Client: How does my starting design, a 71-residue minibinder, sit on its target, a DUF4348 domain-containing protein from Aquimarina?

The target: MKIKKITTIFLLVTILYSCVKLKKEDQSSLVENGIEKTWEIFLTIVQEKDKAAFKEVSSKTIRCYLCLENTLAEQKELDAKRESDPDWYNQLYDKDIYIPIDRFINEDFDLIFNPEFVSILKEKKTIFYKNDNEEVELYEVLVTTTEPSAEHEGGQHSFQFIKKKGEWKLREIGTIP

The starting binder: SYREIWRKLQLVDLAEEVLEASKDMSDEEAKELARKIAEEKLAEMGINDKEFIEHVVETLIKILMRKRAQQ

A model of the two together, with the target as the first chain:
């Protein structure tokens, strides 16, 4: 009688452990995902405009040249700086394009991840490649946002993810060329 | 970086070179030539990433086929 009760308790615990393990693996896949799954989650985050989740999947600072040219006024300001400041290159590429995550979320997120752009990111050809020449694990996600033609090589947006403590973090947003 | 490599490839200019070299070839022969040339150029740059190589090759072929269709 005691043996049958112990066996029943172990069976129930085993069943519950299996359910918890399956649920934990689903949540763990959000944390320790490969780059392709990470990208699917990222696209959901930006489509839903979930800024809190975006911060959690991003580095504290994002390298983002695009963030300085979101508006016509910003584009004109960059052009004027290039014409008038002989140190514009160093100031721009060594400092200004490194955007703190809270500033990105408050000023750049909605301008960059507008609905049309998010639709393009979800629709267009995407490739993933690892940069083996880095000291840290790094992937570049390339989305063909402008198709090539006979006279144009096309264009891509790049999203660079770095792995920190088992988690992929967005570090850079850029374009190619 | 791959961004810098992509810019150095000059894919529109490379497609013009392949277009001239492939004038008497079938489309399939021209595509194979384009692949060979792209792979050789990337190898000279030290690029071994298979997915990046295929991406470059596919892009070059798209440009080339559109140029061939214009003739």
């Amino acid at each position: 009688m005691k043996i049958k009760k112990i066996t029943t308790i172990f069976l129930l615990v085993t069943i519950l452990y299996s359910c918890v393990k399956l649920k934990k693996e689903d949540q763990s896949s959000l944390v320790e995902n490969g780059i392709e799954k990470t990208w699917e989650i990222f696209l959901t985050i930006v489509q839903e405009k979930d800024k809190a989740a975006f911060k959690e999947v991003s580095s504290k600072t994002i390298r983002c040249y695009l963030c300085l040219e979101n508006t016509l006024a910003e584009q004109k300001e960059l052009d004027a700086k290039r014409e008038s400041d002989p140190d514009w290159y160093n100031q721009l590429y060594d400092k200004d394009i490194y955007i703190p995550i809270d500033r990105f979320i408050n000023e750049d997120f909605d301008l960059i991840f507008n609905p049309e752009f998010v639709s393009i990111l979800k629709e267009k050809k995407t490739i993933f490649y690892k940069n083996d020449n880095e000291e840290v694990e790094l992937y570049e996600v390339l989305v063909t946002t402008t198709e090539p033609s006979a006279e144009h090589e096309g264009g891509q947006h790049s999203f660079q993810f770095i792995k920190k403590k088992g988690e992929w973090k967005l570090r850079e947003i850029g374009t190619i060329p | 970086s791959y961004r810098e490599i992509w810019r150095k490839l000059q894919l529109v200019d490379l497609a013009e070179e392949v277009l001239e070299a492939s004038k008497d070839m079938s489309d399939e022969e021209a595509k194979e030539l384009a692949r060979k040339i792209a792979e050789e150029k990337l190898a000279e740059m030290g690029i071994n990433d298979k997915e990046f190589i295929e991406h470059v090759v596919e892009t070059l072929i798209k440009i080339l086929m559109r140029k061939r269709a214009q003739q």

Consultant: It has no reliably placed binding mode, so I cannot assign it any contacts. Every structure and outcome here comes from computation, and nothing is measured. The best design at any point is the template, on which the next mutant is built.

Client: Rate L11H+K67Y as a change to the binder.

Consultant: Most likely harmful to predicted binding. Binder Leu11 in helix 2 becomes a more polar histidine, and Lys67 in helix 4 trades its charge for an aromatic ring. Neither design has a trustworthy pose, so contacts cannot explain the drop.

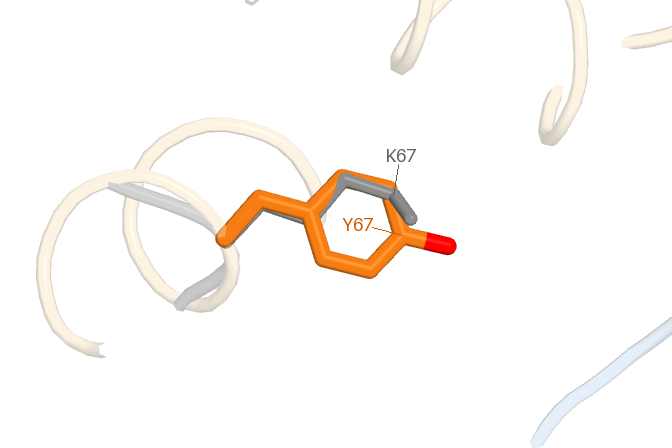
K67Y, with the old binder laid onto the new pose, the old side chain gray and the new one orange; target residues, otherwise blue, are too distant to draw. The close-ups each come from a single predicted structure, whose polar contacts are dashed; the discussion ignores those that don't recur across predictions.

Client: Is W6D+L11Y a stronger or weaker binder than the template?

Consultant: Weaker, by prediction. The binder's large aromatic Trp6 in helix 1 becomes a small acid, and Leu11 becomes a bulkier tyrosine. The placement stays uncertain, and I cannot separate the two effects.

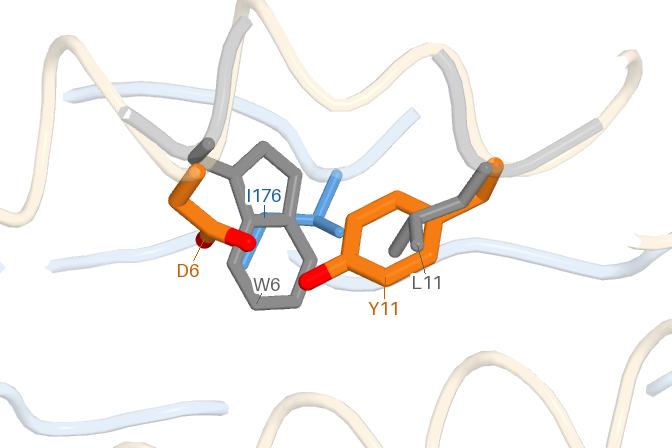
W6D+L11Y near target Ile176, with the old binder laid onto the new pose.

Client: Does W6F lose affinity for the target?

Consultant: Yes, predicted affinity is lost. Phenylalanine keeps binder position 6 aromatic, but it is smaller and lacks tryptophan's ring NH. Either difference could matter, though there are no dependable contacts to check.

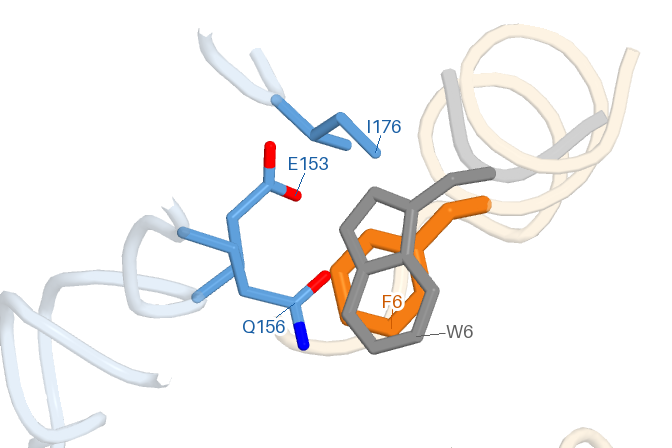
W6F with target Glu153, Gln156 and Ile176.

Client: Is Y2E harmful or helpful to the complex?

Consultant: Harmful, as modelled. Binder Tyr2 in helix 1 gives up its ring for a negative charge. This mutant also finds no convincing seat, which leaves the cause open.

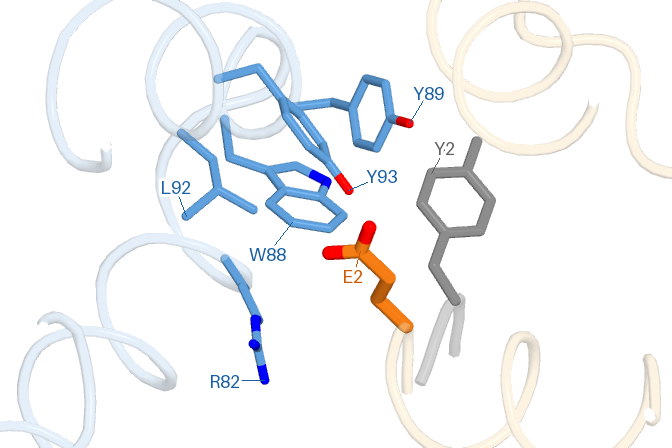
Y2E with target Arg82, Trp88, Tyr89, Leu92 and Tyr93, the old binder laid onto the new pose.

Client: Is V12H+T59N expected to keep, gain or lose binding?

Consultant: It is expected to lose binding. Binder Val12 in helix 2 becomes larger and more polar, while Thr59 in helix 4 exchanges its methyl and hydroxyl for an amide. The pose is still unresolved and offers no explanation. The starting design remains the template.

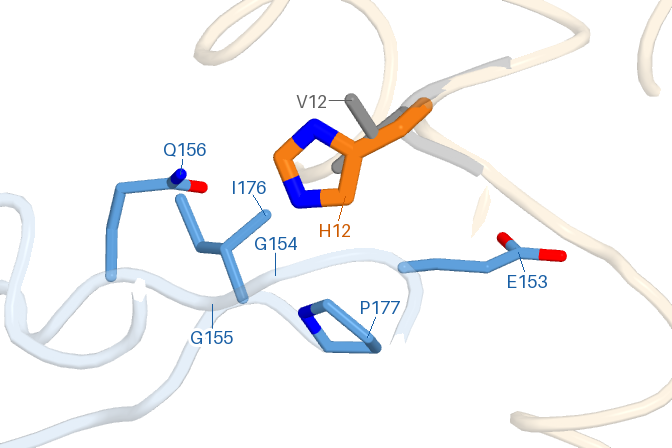
V12H with target Glu153, Gln156 and Ile176, the old binder laid onto the new pose.

Client: True or false: K62T would outperform the template in binding the target.

Consultant: True, it is predicted to outperform it by a wide margin. The binder now takes a well-defined pose, with its Thr62 in helix 4 resting against Pro148 in a target loop. A short side chain with a methyl group plausibly suits the proline ring better than a long, charged lysine. K62T becomes the template.

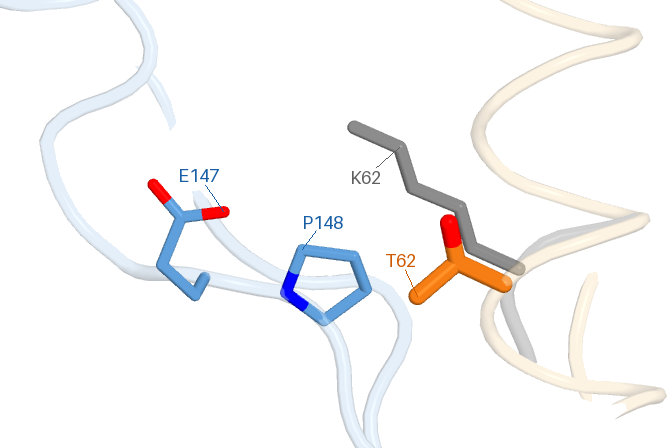
K62T with target Glu147 and Pro148.

Client: How would you rate Y2N?

Consultant: Harmful to computed binding, most likely. Binder Tyr2 lies against Tyr129, Leu142, Gln156 and Ile176 on the target's strands and hydrogen-bonds to Gln156. Asn2 keeps Tyr129 and gains a hydrogen bond to target Glu140, but leaves the others. Binder Trp6 also shifts its packing from target Glu153 to Gln156. I infer that a polar amide is a poor match for this partly hydrophobic patch.

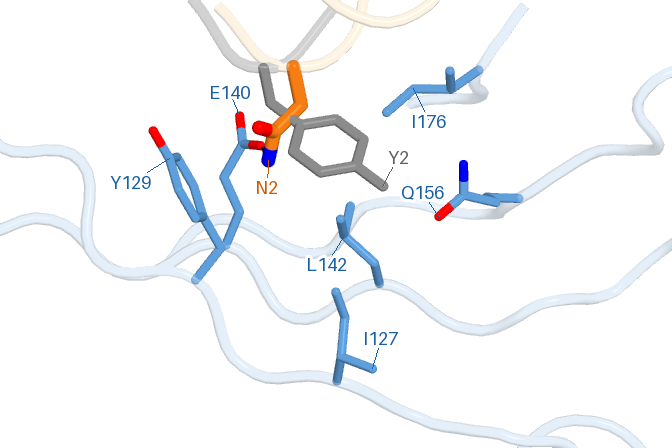
Y2N with target Tyr129, Glu140, Leu142, Gln156 and Ile176.

Client: Does W6Y make a stronger or weaker binder than the template?

Consultant: Far weaker, the prediction says. In the template, binder Trp6 nestles against target Glu153 and Ile176 and hydrogen-bonds to Glu153. With tyrosine, the whole binder loses its defined placement. The broad, two-ring indole seems to provide a fit that a single ring cannot, which agrees with the earlier W6F result.

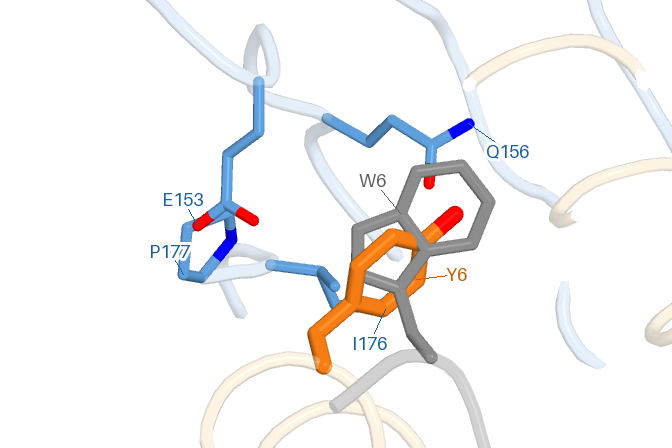
W6Y with target Glu153, Gln156, Ile176 and Pro177.

Client: Does Y2A+N48T lose affinity?

Consultant: No, it gains predicted affinity. Binder Ala2 gives up tyrosine's contacts with target Gln156 and Ile176, but still touches Tyr129 and Leu142, and makes a backbone hydrogen bond to Glu140. Binder position 48, in a loop, has no lasting target contact as either asparagine or threonine.

Elsewhere, binder Ile5 now meets target Tyr129, and binder Asp49 hydrogen-bonds to the backbone of target Lys130. Binder Trp6 picks up target Gln156 while losing its hydrogen bond to Glu153, and binder His55 stops packing against target Lys125. A small nonpolar residue may let helix 1 settle differently while keeping the Leu142 contact that asparagine loses, but neither edit appears alone, so the credit belongs to the pair. Both join K62T in the template.

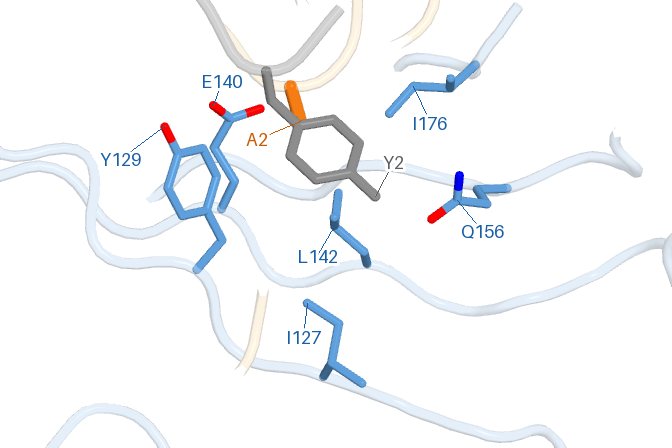
Y2A with target Tyr129, Glu140, Leu142, Gln156 and Ile176.

Client: Does V12K harm or help the complex?

Consultant: Neither; it is roughly neutral in the model. Binder Val12 sits against the target loop at Glu151, His152 and Glu153, whereas Lys12 only grazes the two glutamates. The binder also loses Trp6's packing with target Glu153, Ile63's with target Ala150, and Lys67's salt bridge to target Glu151. A positive charge near an acidic loop might compensate, but the contacts alone do not explain the tie. The template keeps Val12.

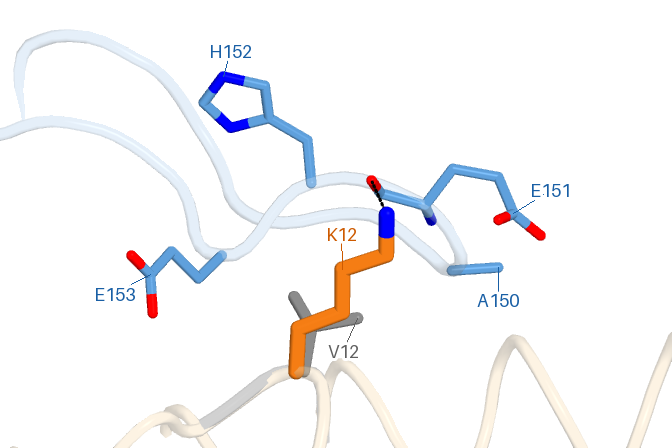
V12K with target Ala150, Glu151, His152 and Glu153.

Client: Should I expect K67Y by itself to keep, gain or lose binding?

Consultant: Expect it to lose a great deal. Binder Lys67 touches target Ala150, hydrogen-bonds to its backbone and forms a salt bridge with Glu151. Tyrosine preserves the Ala150 interactions but cannot pair charges. Farther off, binder Asp49 loses its bond to the target Lys130 backbone, and binder Glu51 its packing with target Phe128.

The lost salt bridge may contribute, yet V12K loses it too without a net penalty. The difference could lie in having no lysine at either position beside the acidic loop, or in the loosened contacts along the strand.

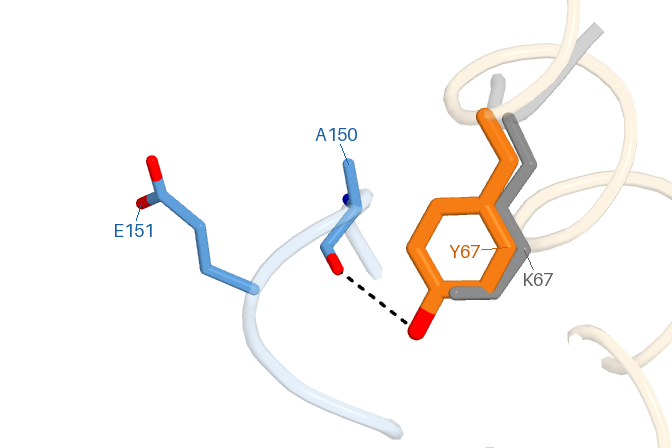
K67Y with target Ala150 and Glu151.

Client: True or false: I47M+R66M would bind better than the template.

Consultant: False, the two are predicted to tie. Ile47, in a binder loop, only brushes target Tyr129. Met47 makes fuller contact with that ring, while binder Ile5 loses it. In helix 4, Met66 lies against target Ser149 and Ala150 as Arg66 does, but lacks arginine's hydrogen bond to the Pro148 backbone. Gains and losses may cancel, or each may be minor. Neither edit is carried forward.

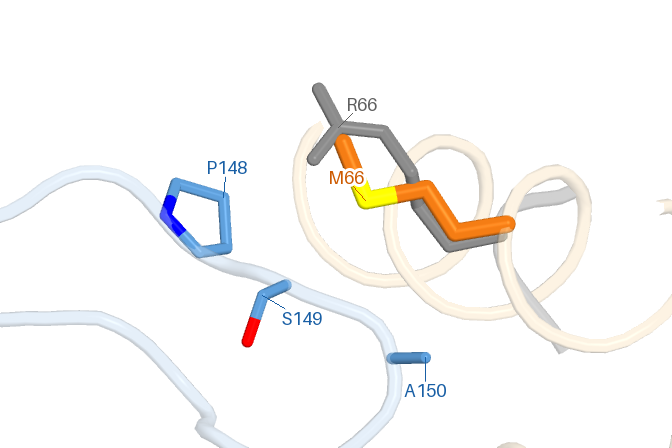
R66M with target Pro148, Ser149 and Ala150.

Client: What is your rating of E51N+H55F?

Consultant: Most likely neutral for predicted binding. Both positions are in binder helix 4. Asn51 keeps Glu51's hydrogen bond to the backbone of target Phe128, but the shorter residue loses the packing with Ile127 and Phe128. Phe55 cannot make His55's hydrogen bonds to target Lys125 and Gln156, though it stays against Ile127 and adds packing with Gln156. Binder Glu16 also comes close to target Glu151, a like charge. The ring's contact may offset these costs. The template is unchanged.

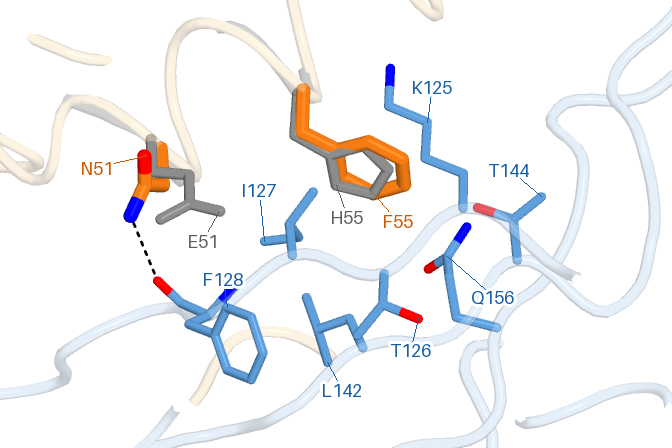
E51N+H55F with target Lys125, Ile127, Phe128 and Gln156.

Client: Is E51R+H55F stronger or weaker than the template?

Consultant: Weaker, as computed. Binder Phe55 again meets target Ile127 and Gln156, so comparison with E51N+H55F points to position 51. Arg51 forms a salt bridge with target Glu36, but abandons Ile127 and Phe128, including the backbone hydrogen bond. Glutamate and asparagine both hold that bond, which suggests it is worth more here than the new charge pair.

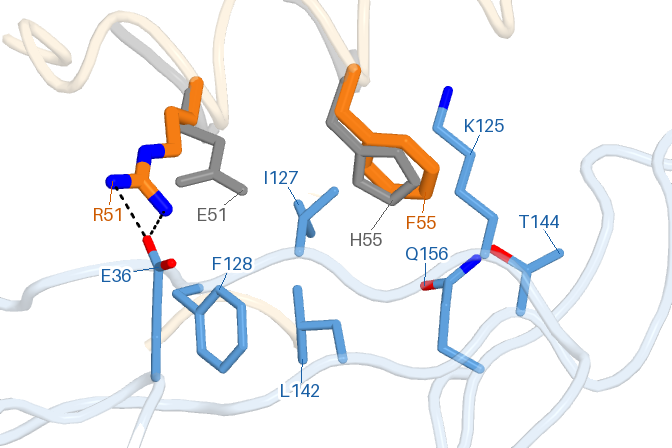
E51R+H55F with target Glu36, Lys125, Ile127, Phe128 and Gln156.

Client: Does R66V+Q70K cost any affinity?

Consultant: No, modelled affinity is preserved. Binder Val66 still touches target Ala150, but loses arginine's contact with Ser149 and its bond to the Pro148 backbone. Near the end of helix 4, binder Gln70 only skims target Ala150 and Glu151, while Lys70 settles against Ala150. That may make up for the shorter residue at 66. The template stays as it is.

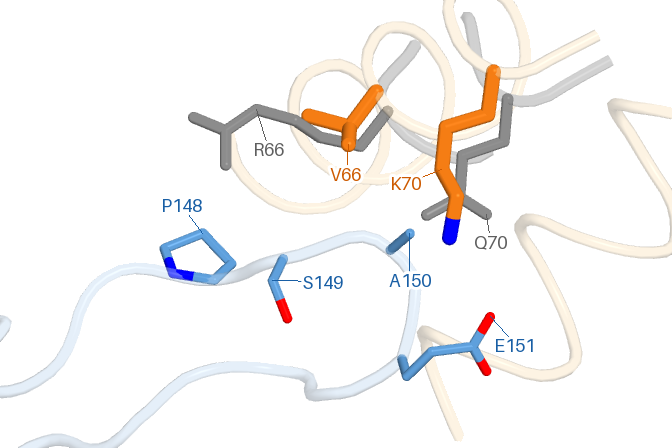
R66V+Q70K with target Pro148, Ser149, Ala150 and Glu151.

Client: Which design comes out best overall?

Consultant: Y2A+N48T+K62T, which has a confidently modelled interface and is predicted to bind far better than the start.

Its sequence: SAREIWRKLQLVDLAEEVLEASKDMSDEEAKELARKIAEEKLAEMGITDKEFIEHVVETLITILMRKRAQQ

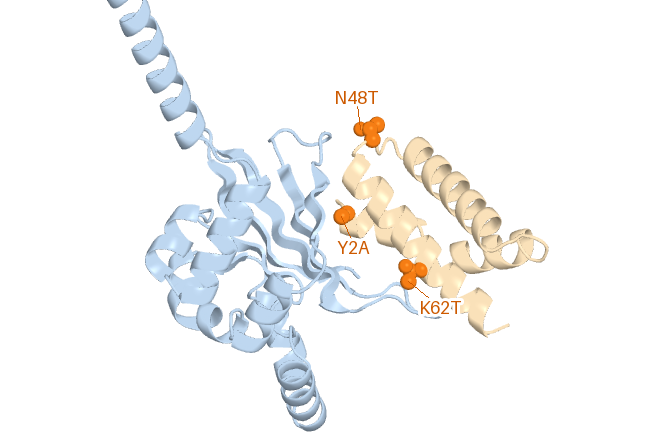
The whole final complex, with the target pale blue, the binder pale orange and the side chains changed by Y2A+N48T+K62T as orange spheres.

Client: What does this target want from a binder?

Consultant: The predictions favor covering both its strands and the loop from Pro148 to Glu153. On the strands, they favor tryptophan at binder position 6, reaching from target Gln156 and Ile176 to the loop's Glu153. Target Tyr129 is covered by binder Ile5, Phe52 and a small Ala2, the last favored in combination with Thr48. Binder Arg3, Asp49 and Glu51 hydrogen-bond to the target backbone at Thr175, Lys130 and Phe128. Asparagine at 51 is tolerated together with phenylalanine at 55, where either ring tried rests on target Ile127.

Along the loop, they favor a compact threonine at binder position 62, which joins Thr59 against target Pro148, and a lysine at 67 beside target Ala150 and Glu151. Binder positions 12, 47, 66 and 70 look more forgiving in the combinations tried. The predictions argue against a smaller ring at 6, asparagine or glutamate at 2, arginine at 51, lysine at 62 and tyrosine at 67.